Student: How does a binder grip helices where oily side chains lie among charged ones that are costly to pull out of water? That is the problem at this site on a calcineurin-like phosphoesterase domain-containing protein from Pleosporaceae.

The target: MPLFTPQFQIVSDLHLETPLTTPQYTSFRLNFQANNLILLGDIGLVVNCRLFDFLRRTLEQNRGCRVFYILGNHEPYQTTYEQAHGLLRDFEQDAKEAFGGRFKFLCRDRYVVDKNITILCDGLGLAKTYSGASWFLDSYTM

The starting nanobody: QVQLVESGGGLVQAEGSLRLSCLVSGDISNMIYMGWYRQAPGKQREFVARIYSDGGTQYADSVRGRFTISKDNSKKTLYLQMGSLQPEDTAVYYCRLLSRGTYWGQGTQVTVSS

The predicted pose of the binder on its target:
């Protein structure tokens, strides 16, 4: 039976840049279990364009899914936080044309999923959600 | 240091064709995508086409079927083949690179006369 209730899957600390000799950006396969994916930091390095290939592939192969990205400590390695932030904002802006706005970069931001659910990011790399229903919290996966 | 230089603009009659080129100086090994944007007088800059590092492409609806984006990595050159040109395509065309940063060229004028 198709369910249209929002579900959330949280993934963090993938470190797709490791091992440095054979990074996992191309080979890693995420098992999608929800229609909203929260990438909660330390996914990969922004200086490696394969991170953005992973994001694009994720959005293209799961057209019903929204993807939220929150920076971790490792994304800015070999660059600055300002530059990492800028790249993710530019990718988000381009996602409006490319992916129907299904990619959101959250940094001290909020995103209204529906009338009952709002995602908040307070700048610590944590996603916070508001829910009018308890089922929202039961959708976490790690 | 990355620089983008557009060329190939000019004056063309309606239904004509032009090919724009964008030469990249510098390292492109971390390219996320390259693309073309355009800005007509008094309007905001708008997306035209983009090509990703793996060759995947996207087009604005207004140019789909008439324009073709391509790249030649050995020449570090991005192209835009524009066909069936209309006066509405008149604009300054800008090359964009999203890589380790965002880079823009200075633009090349395309003018389509009726």

Tutor: All structures and binding changes here are computed, not measured. Numbering is sequential along each chain, and each mutant is compared with the template, the best design so far.

Student: Does changing the binder's asparagine 30 to serine and methionine 31 to leucine strengthen or weaken the complex?

Tutor: It is predicted to weaken it greatly. Both original CDR1 residues only graze the target near Cys49, so their contacts hardly explain why the mutant has no reliable pose.

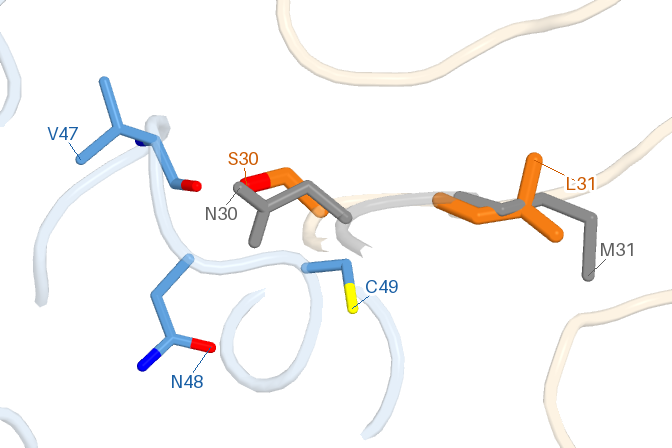
Asparagine 30 to serine and methionine 31 to leucine, overlaid on the template pose, with old side chains gray, new ones orange and target Val47, Asn48 and Cys49 blue. The close-ups each come from a single predicted structure, whose polar contacts are dashed; the discussion ignores those that don't recur across predictions.

Student: Any binding penalty from tyrosine 33 to leucine with tyrosine 52 to phenylalanine?

Tutor: None; it's a predicted bonus, and this becomes the template. Binder Leu33 gives up a hydrogen bond to target Asp94 but still rests against it, and binder Phe52 stays against target Arg56. New hydrogen bonds, from binder Tyr37 and Ser53 to target Glu97 and Asp53, may account for the gain.

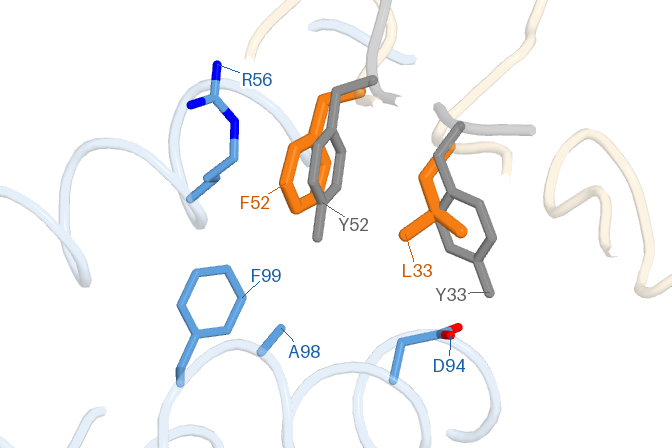
Tyrosine 33 to leucine and tyrosine 52 to phenylalanine, with target Arg56 and Asp94.

Student: Explain whether isoleucine 32 to tyrosine with arginine 50 to lysine gains or loses affinity.

Tutor: It loses much of its predicted affinity. Binder Arg50 forms salt bridges with target Asp94 and Glu97, while lysine, lacking the broad guanidinium group, bridges only Asp94. Binder Tyr32 also keeps isoleucine's contact with target Cys49 but misses target Phe52.

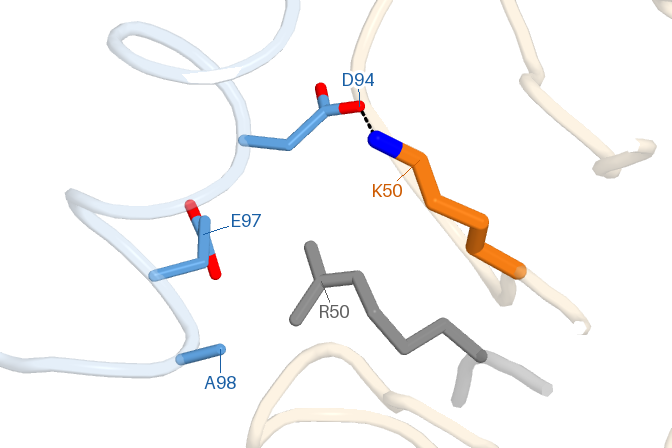
Arginine 50 to lysine, with target Asp94, Glu97 and Ala98.

Student: Do isoleucine 32 to serine and phenylalanine 52 to tyrosine make a weaker binder?

Tutor: Yes, a weaker one by prediction. Little Ser32 scarcely reaches target Cys49 and leaves target Phe52. The binder shifts, and its Tyr52 spreads over target Phe52, Asp53, Arg56 and Phe91, apparently without making up the loss.

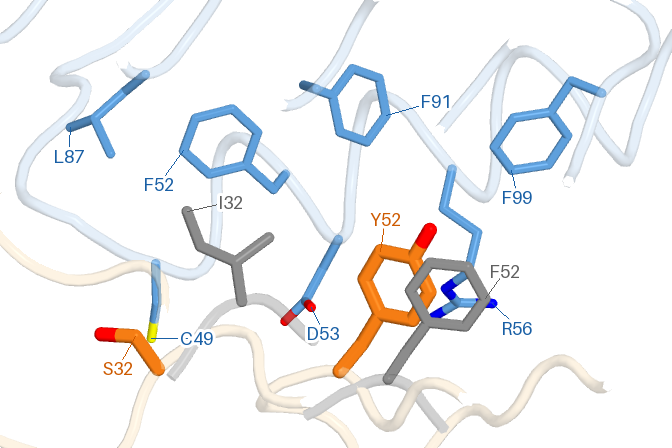
Isoleucine 32 to serine and phenylalanine 52 to tyrosine, with target Cys49, Phe52, Arg56 and Phe91.

Student: Would asparagine 30 to valine, isoleucine 32 to leucine and threonine 102 to arginine help or hurt?

Tutor: Hurt badly, as modelled. The binder loses hydrogen bonds from Asn30 to the target backbone at Val47 and Cys49, and from Thr102 to target Asp90; neither replacement finds a lasting partner. The pose moves, with Leu32 now against target Gln78.

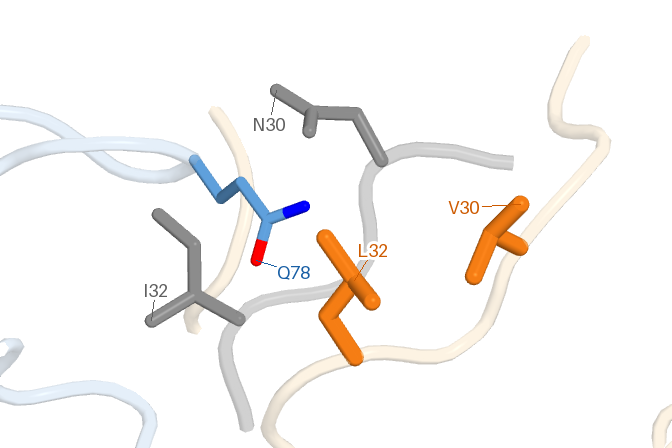
Isoleucine 32 to leucine and asparagine 30 to valine, with target Gln78 and the template overlaid on the new pose.

Student: Tell me whether affinity falls or rises with asparagine 30 to glycine, phenylalanine 52 to glutamine and aspartate 54 to serine.

Tutor: Computed affinity falls steeply, and no dependable pose emerges. Besides losing Asn30, the binder sheds both the ring against target Arg56 and the carboxylate paired with it.

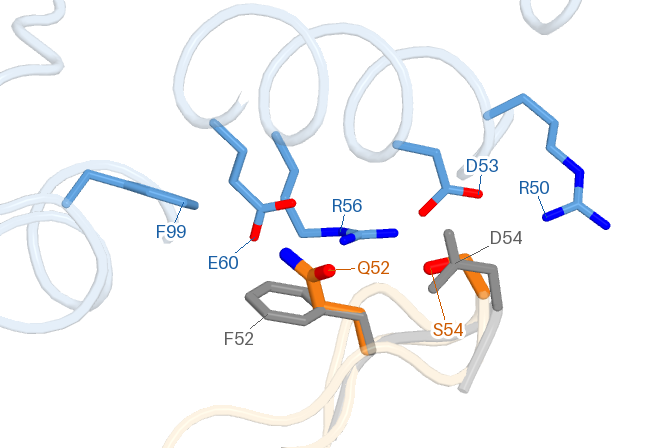
Phenylalanine 52 to glutamine and aspartate 54 to serine, overlaid on the template pose, with target Asp53 and Arg56.

Student: Do serine 29 to aspartate, isoleucine 32 to tyrosine and leucine 33 to tyrosine strengthen or weaken the complex?

Tutor: They are predicted to strengthen it, and all three enter the template. Binder Tyr32 keeps target Cys49 and Phe52, adds Val47 and Leu87, and hydrogen bonds to the Val46 backbone. Binder Tyr33 regains its bond to target Asp94 and meets Phe91, while binder Asp29 has no stable contact. Tyr32 fares poorly alongside Lys50 and Leu33, so its value probably depends on its neighbours.

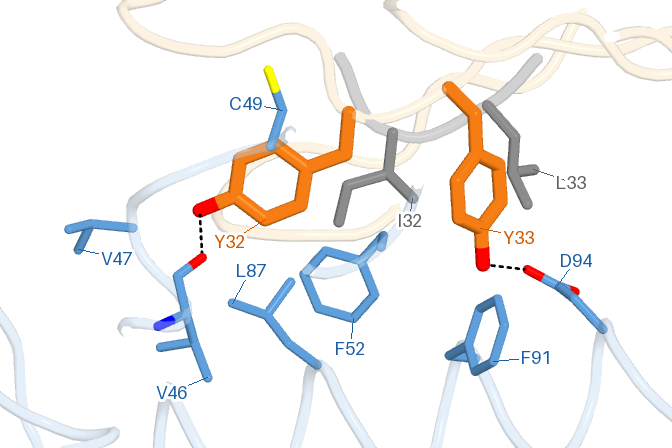
Isoleucine 32 to tyrosine and leucine 33 to tyrosine, with target Val46, Phe52, Leu87, Phe91 and Asp94.

Student: Any penalty from tyrosine 32 to serine, glycine 56 to threonine and arginine 96 to phenylalanine?

Tutor: Yes, a heavy predicted penalty, with the pose left uncertain. Serine presumably cannot cover Tyr32's hydrophobic patch, and phenylalanine cannot replace Arg96's salt bridge to target Asp94. Binder Gly56 only brushes target Arg56.

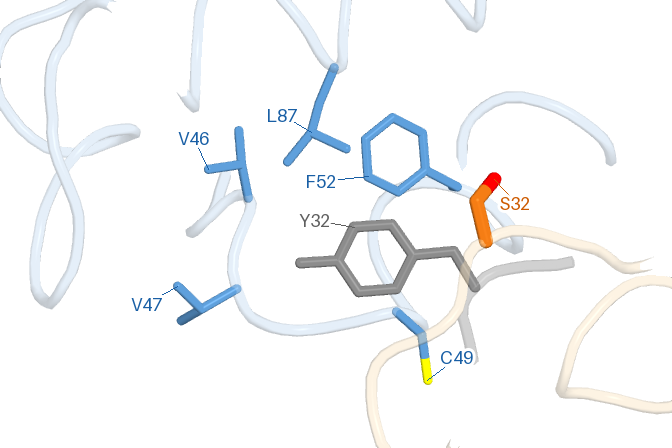
Tyrosine 32 to serine, overlaid on the template pose, with target Val47, Cys49, Phe52 and Leu87.

Student: Explain whether phenylalanine 52 to leucine with aspartate 54 to isoleucine gains or loses affinity.

Tutor: It loses a great deal by prediction, and cannot be placed reliably. In the template, binder Phe52 lies against target Phe52, Arg56 and Phe91, and binder Asp54 pairs with target Arg56 and Arg57. Isoleucine offers those arginines no countercharge.

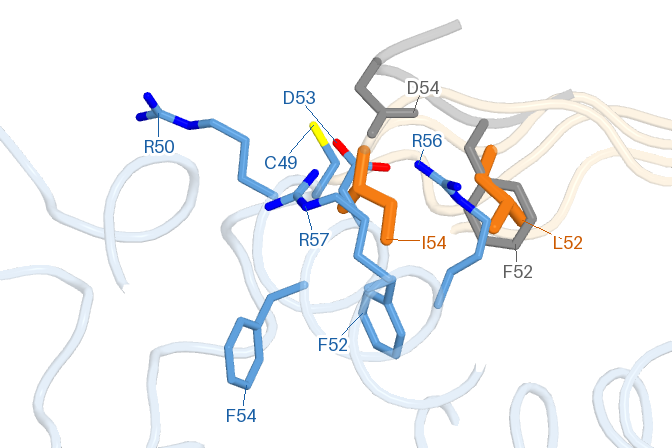
Phenylalanine 52 to leucine and aspartate 54 to isoleucine, overlaid on the template pose, with target Phe52, Arg56 and Arg57.

Student: I wonder whether tyrosine 32 to tryptophan with serine 53 to arginine makes a weaker binder.

Tutor: Yes, it is expected to be far weaker. Trp32 touches target Phe52 and Phe91 but abandons Val46, Val47, Cys49 and Leu87. Arg53 trades serine's hydrogen bonds to target Asp53 for a salt bridge, yet sits near target Arg50, which may repel it.

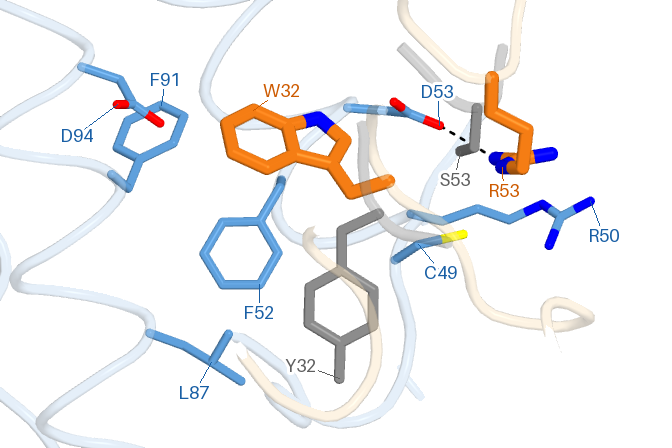
Tyrosine 32 to tryptophan and serine 53 to arginine, with target Arg50, Phe52, Asp53 and Phe91.

Student: Would aspartate 54 to asparagine, leucine 98 to methionine and arginine 100 to alanine help or hurt?

Tutor: Hurt severely, the prediction says, with no trustworthy pose. Asparagine keeps aspartate's shape without the charge that suits target Arg56 and Arg57. CDR3 could matter too, since template Leu98 rests on target Leu87 and Asp90, and Arg100's backbone bonds to target Gln83.

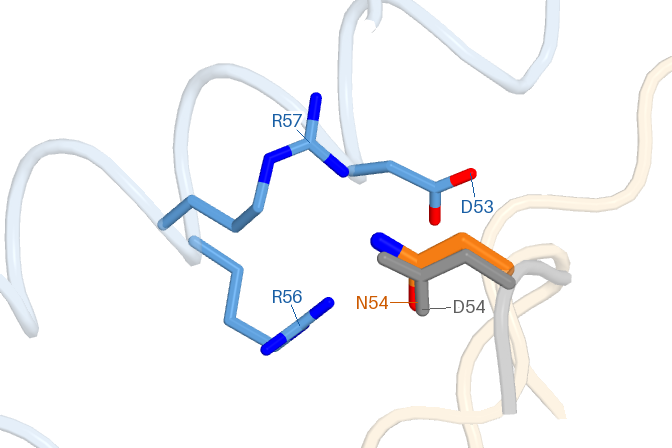
Aspartate 54 to asparagine, overlaid on the template pose, with target Asp53, Arg56 and Arg57.

Student: Tell me whether tyrosine 32 to asparagine with tyrosine 33 to phenylalanine loses or gains affinity.

Tutor: It loses modelled affinity sharply, and its placement is unclear. Asn32 has no ring for the patch around target Phe52, and Phe33 has no hydroxyl for target Asp94. This mutant cannot separate the two effects.

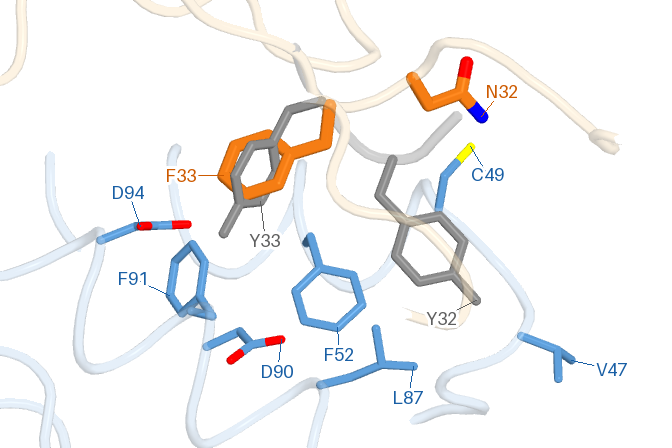
Tyrosine 32 to asparagine and tyrosine 33 to phenylalanine, overlaid on the template pose, with target Phe52, Phe91 and Asp94.

Student: Do arginine 50 to histidine and arginine 96 to tyrosine strengthen or weaken the complex?

Tutor: They weaken the predicted complex drastically, leaving no settled pose. Both binder arginines pair with target Asp94, and Arg50 also with target Glu97. Largely neutral rings probably leave these acids unsatisfied.

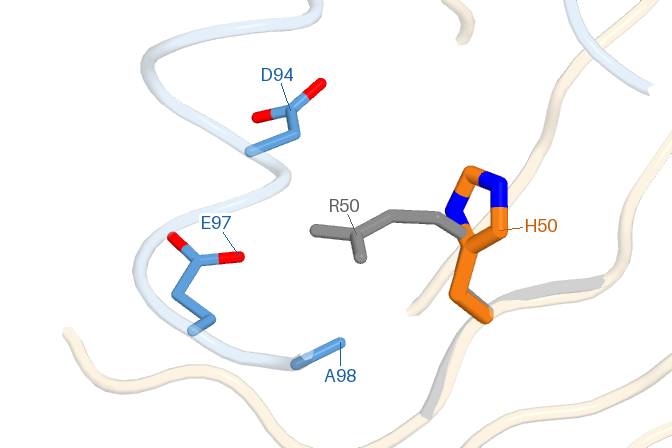
Arginine 50 to histidine, overlaid on the template pose, with target Asp94, Glu97 and Ala98.

Student: Any penalty from tyrosine 32 to arginine with arginine 96 to glutamine?

Tutor: Yes, a large computed one, without a credible pose. Positive charge arrives where the template meets hydrophobic target residues and vanishes where it meets target Asp94, plausibly a double mismatch.

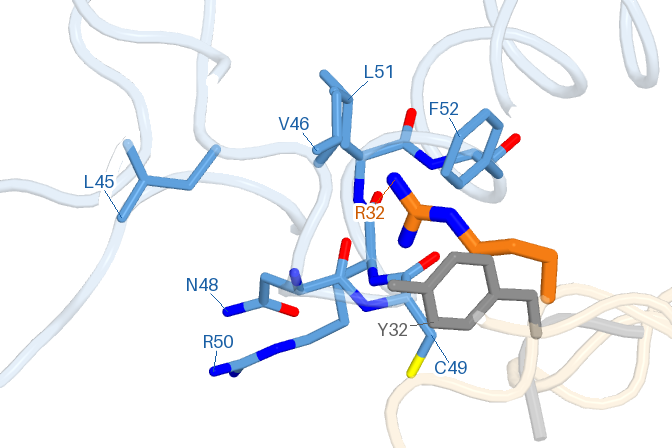
Tyrosine 32 to arginine, overlaid on the template pose, with target Val46, Cys49 and Phe52.

Student: Explain whether affinity rises or falls with arginine 50 to serine, serine 53 to valine and leucine 98 to tyrosine.

Tutor: Predicted affinity falls a long way, and the pose is unresolved. Ser50 cannot form salt bridges with target Asp94 and Glu97, and Val53 lacks a hydroxyl for target Asp53. Whether Tyr98 fits against target Leu87 stays unknown.

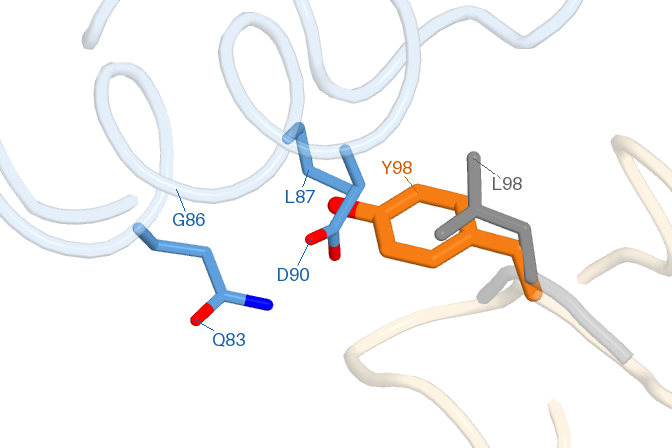
Leucine 98 to tyrosine, overlaid on the template pose, with target Gln83, Leu87 and Asp90.

Student: Does tyrosine 33 to phenylalanine with leucine 98 to arginine make a weaker binder?

Tutor: Not weaker; it is predicted to be stronger, and becomes the template. Phe33 stays against target Asp94, losing the hydrogen bond and the Phe91 contact. Arg98 exchanges leucine's packing at target Leu87 and Asp90 for contact with target Phe52 and a hydrogen bond to the Leu87 backbone. The pose shifts: binder Tyr32 leaves target Val46, Val47 and Leu87, while binder Asn30 and Met31 gain hydrogen bonds to target Cys49 and Arg50. The benefit may come from this whole rearrangement.

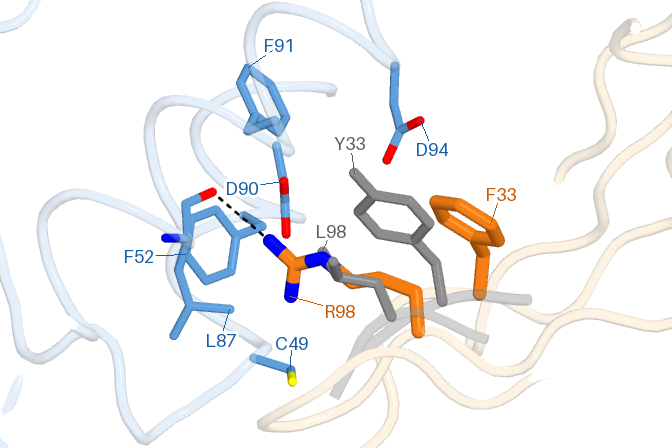
Tyrosine 33 to phenylalanine and leucine 98 to arginine, with target Phe52, Leu87 and Asp94.

Student: Which design is best overall?

Tutor: That one, predicted to bind far better than the start. It carries Asp29, Tyr32, Phe33, Phe52 and Arg98: QVQLVESGGGLVQAEGSLRLSCLVSGDIDNMYFMGWYRQAPGKQREFVARIFSDGGTQYADSVRGRFTISKDNSKKTLYLQMGSLQPEDTAVYYCRLRSRGTYWGQGTQVTVSS

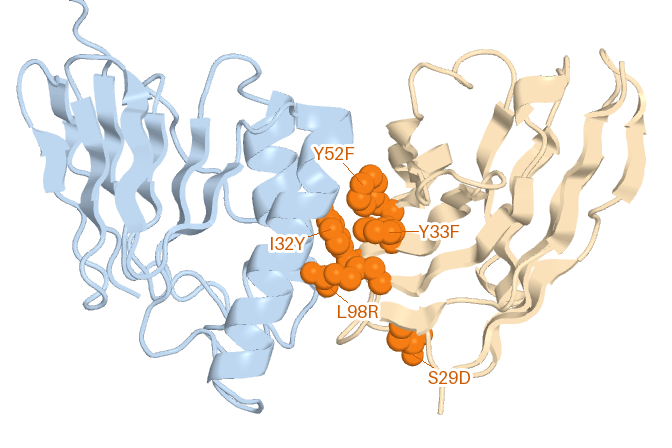
The final complex, with the target pale blue, the binder pale orange and side chains changed from the start as orange spheres.

Student: So what does this target want from a binder?

Tutor: The predictions favor hydrophobic packing flanked by matched charges. Binder Tyr32 covers target Cys49, Phe52 and Phe91, with Arg98 reaching in beside it. Binder Arg50 and Arg96 answer the acidic patch of target Asp94 and Glu97, where position 33 can pack without a hydroxyl. Binder Phe52 and Asp54 give target Arg56 a ring and a countercharge, while binder Asn30 and Ser53 supply compact hydrogen bonding groups.

They disfavor replacing binder Arg50, Arg96, Asp54, Asn30 or Ser53, and putting a small polar, charged or oversized side chain at position 32. Every mutant combines mutations, so each of these preferences remains an inference.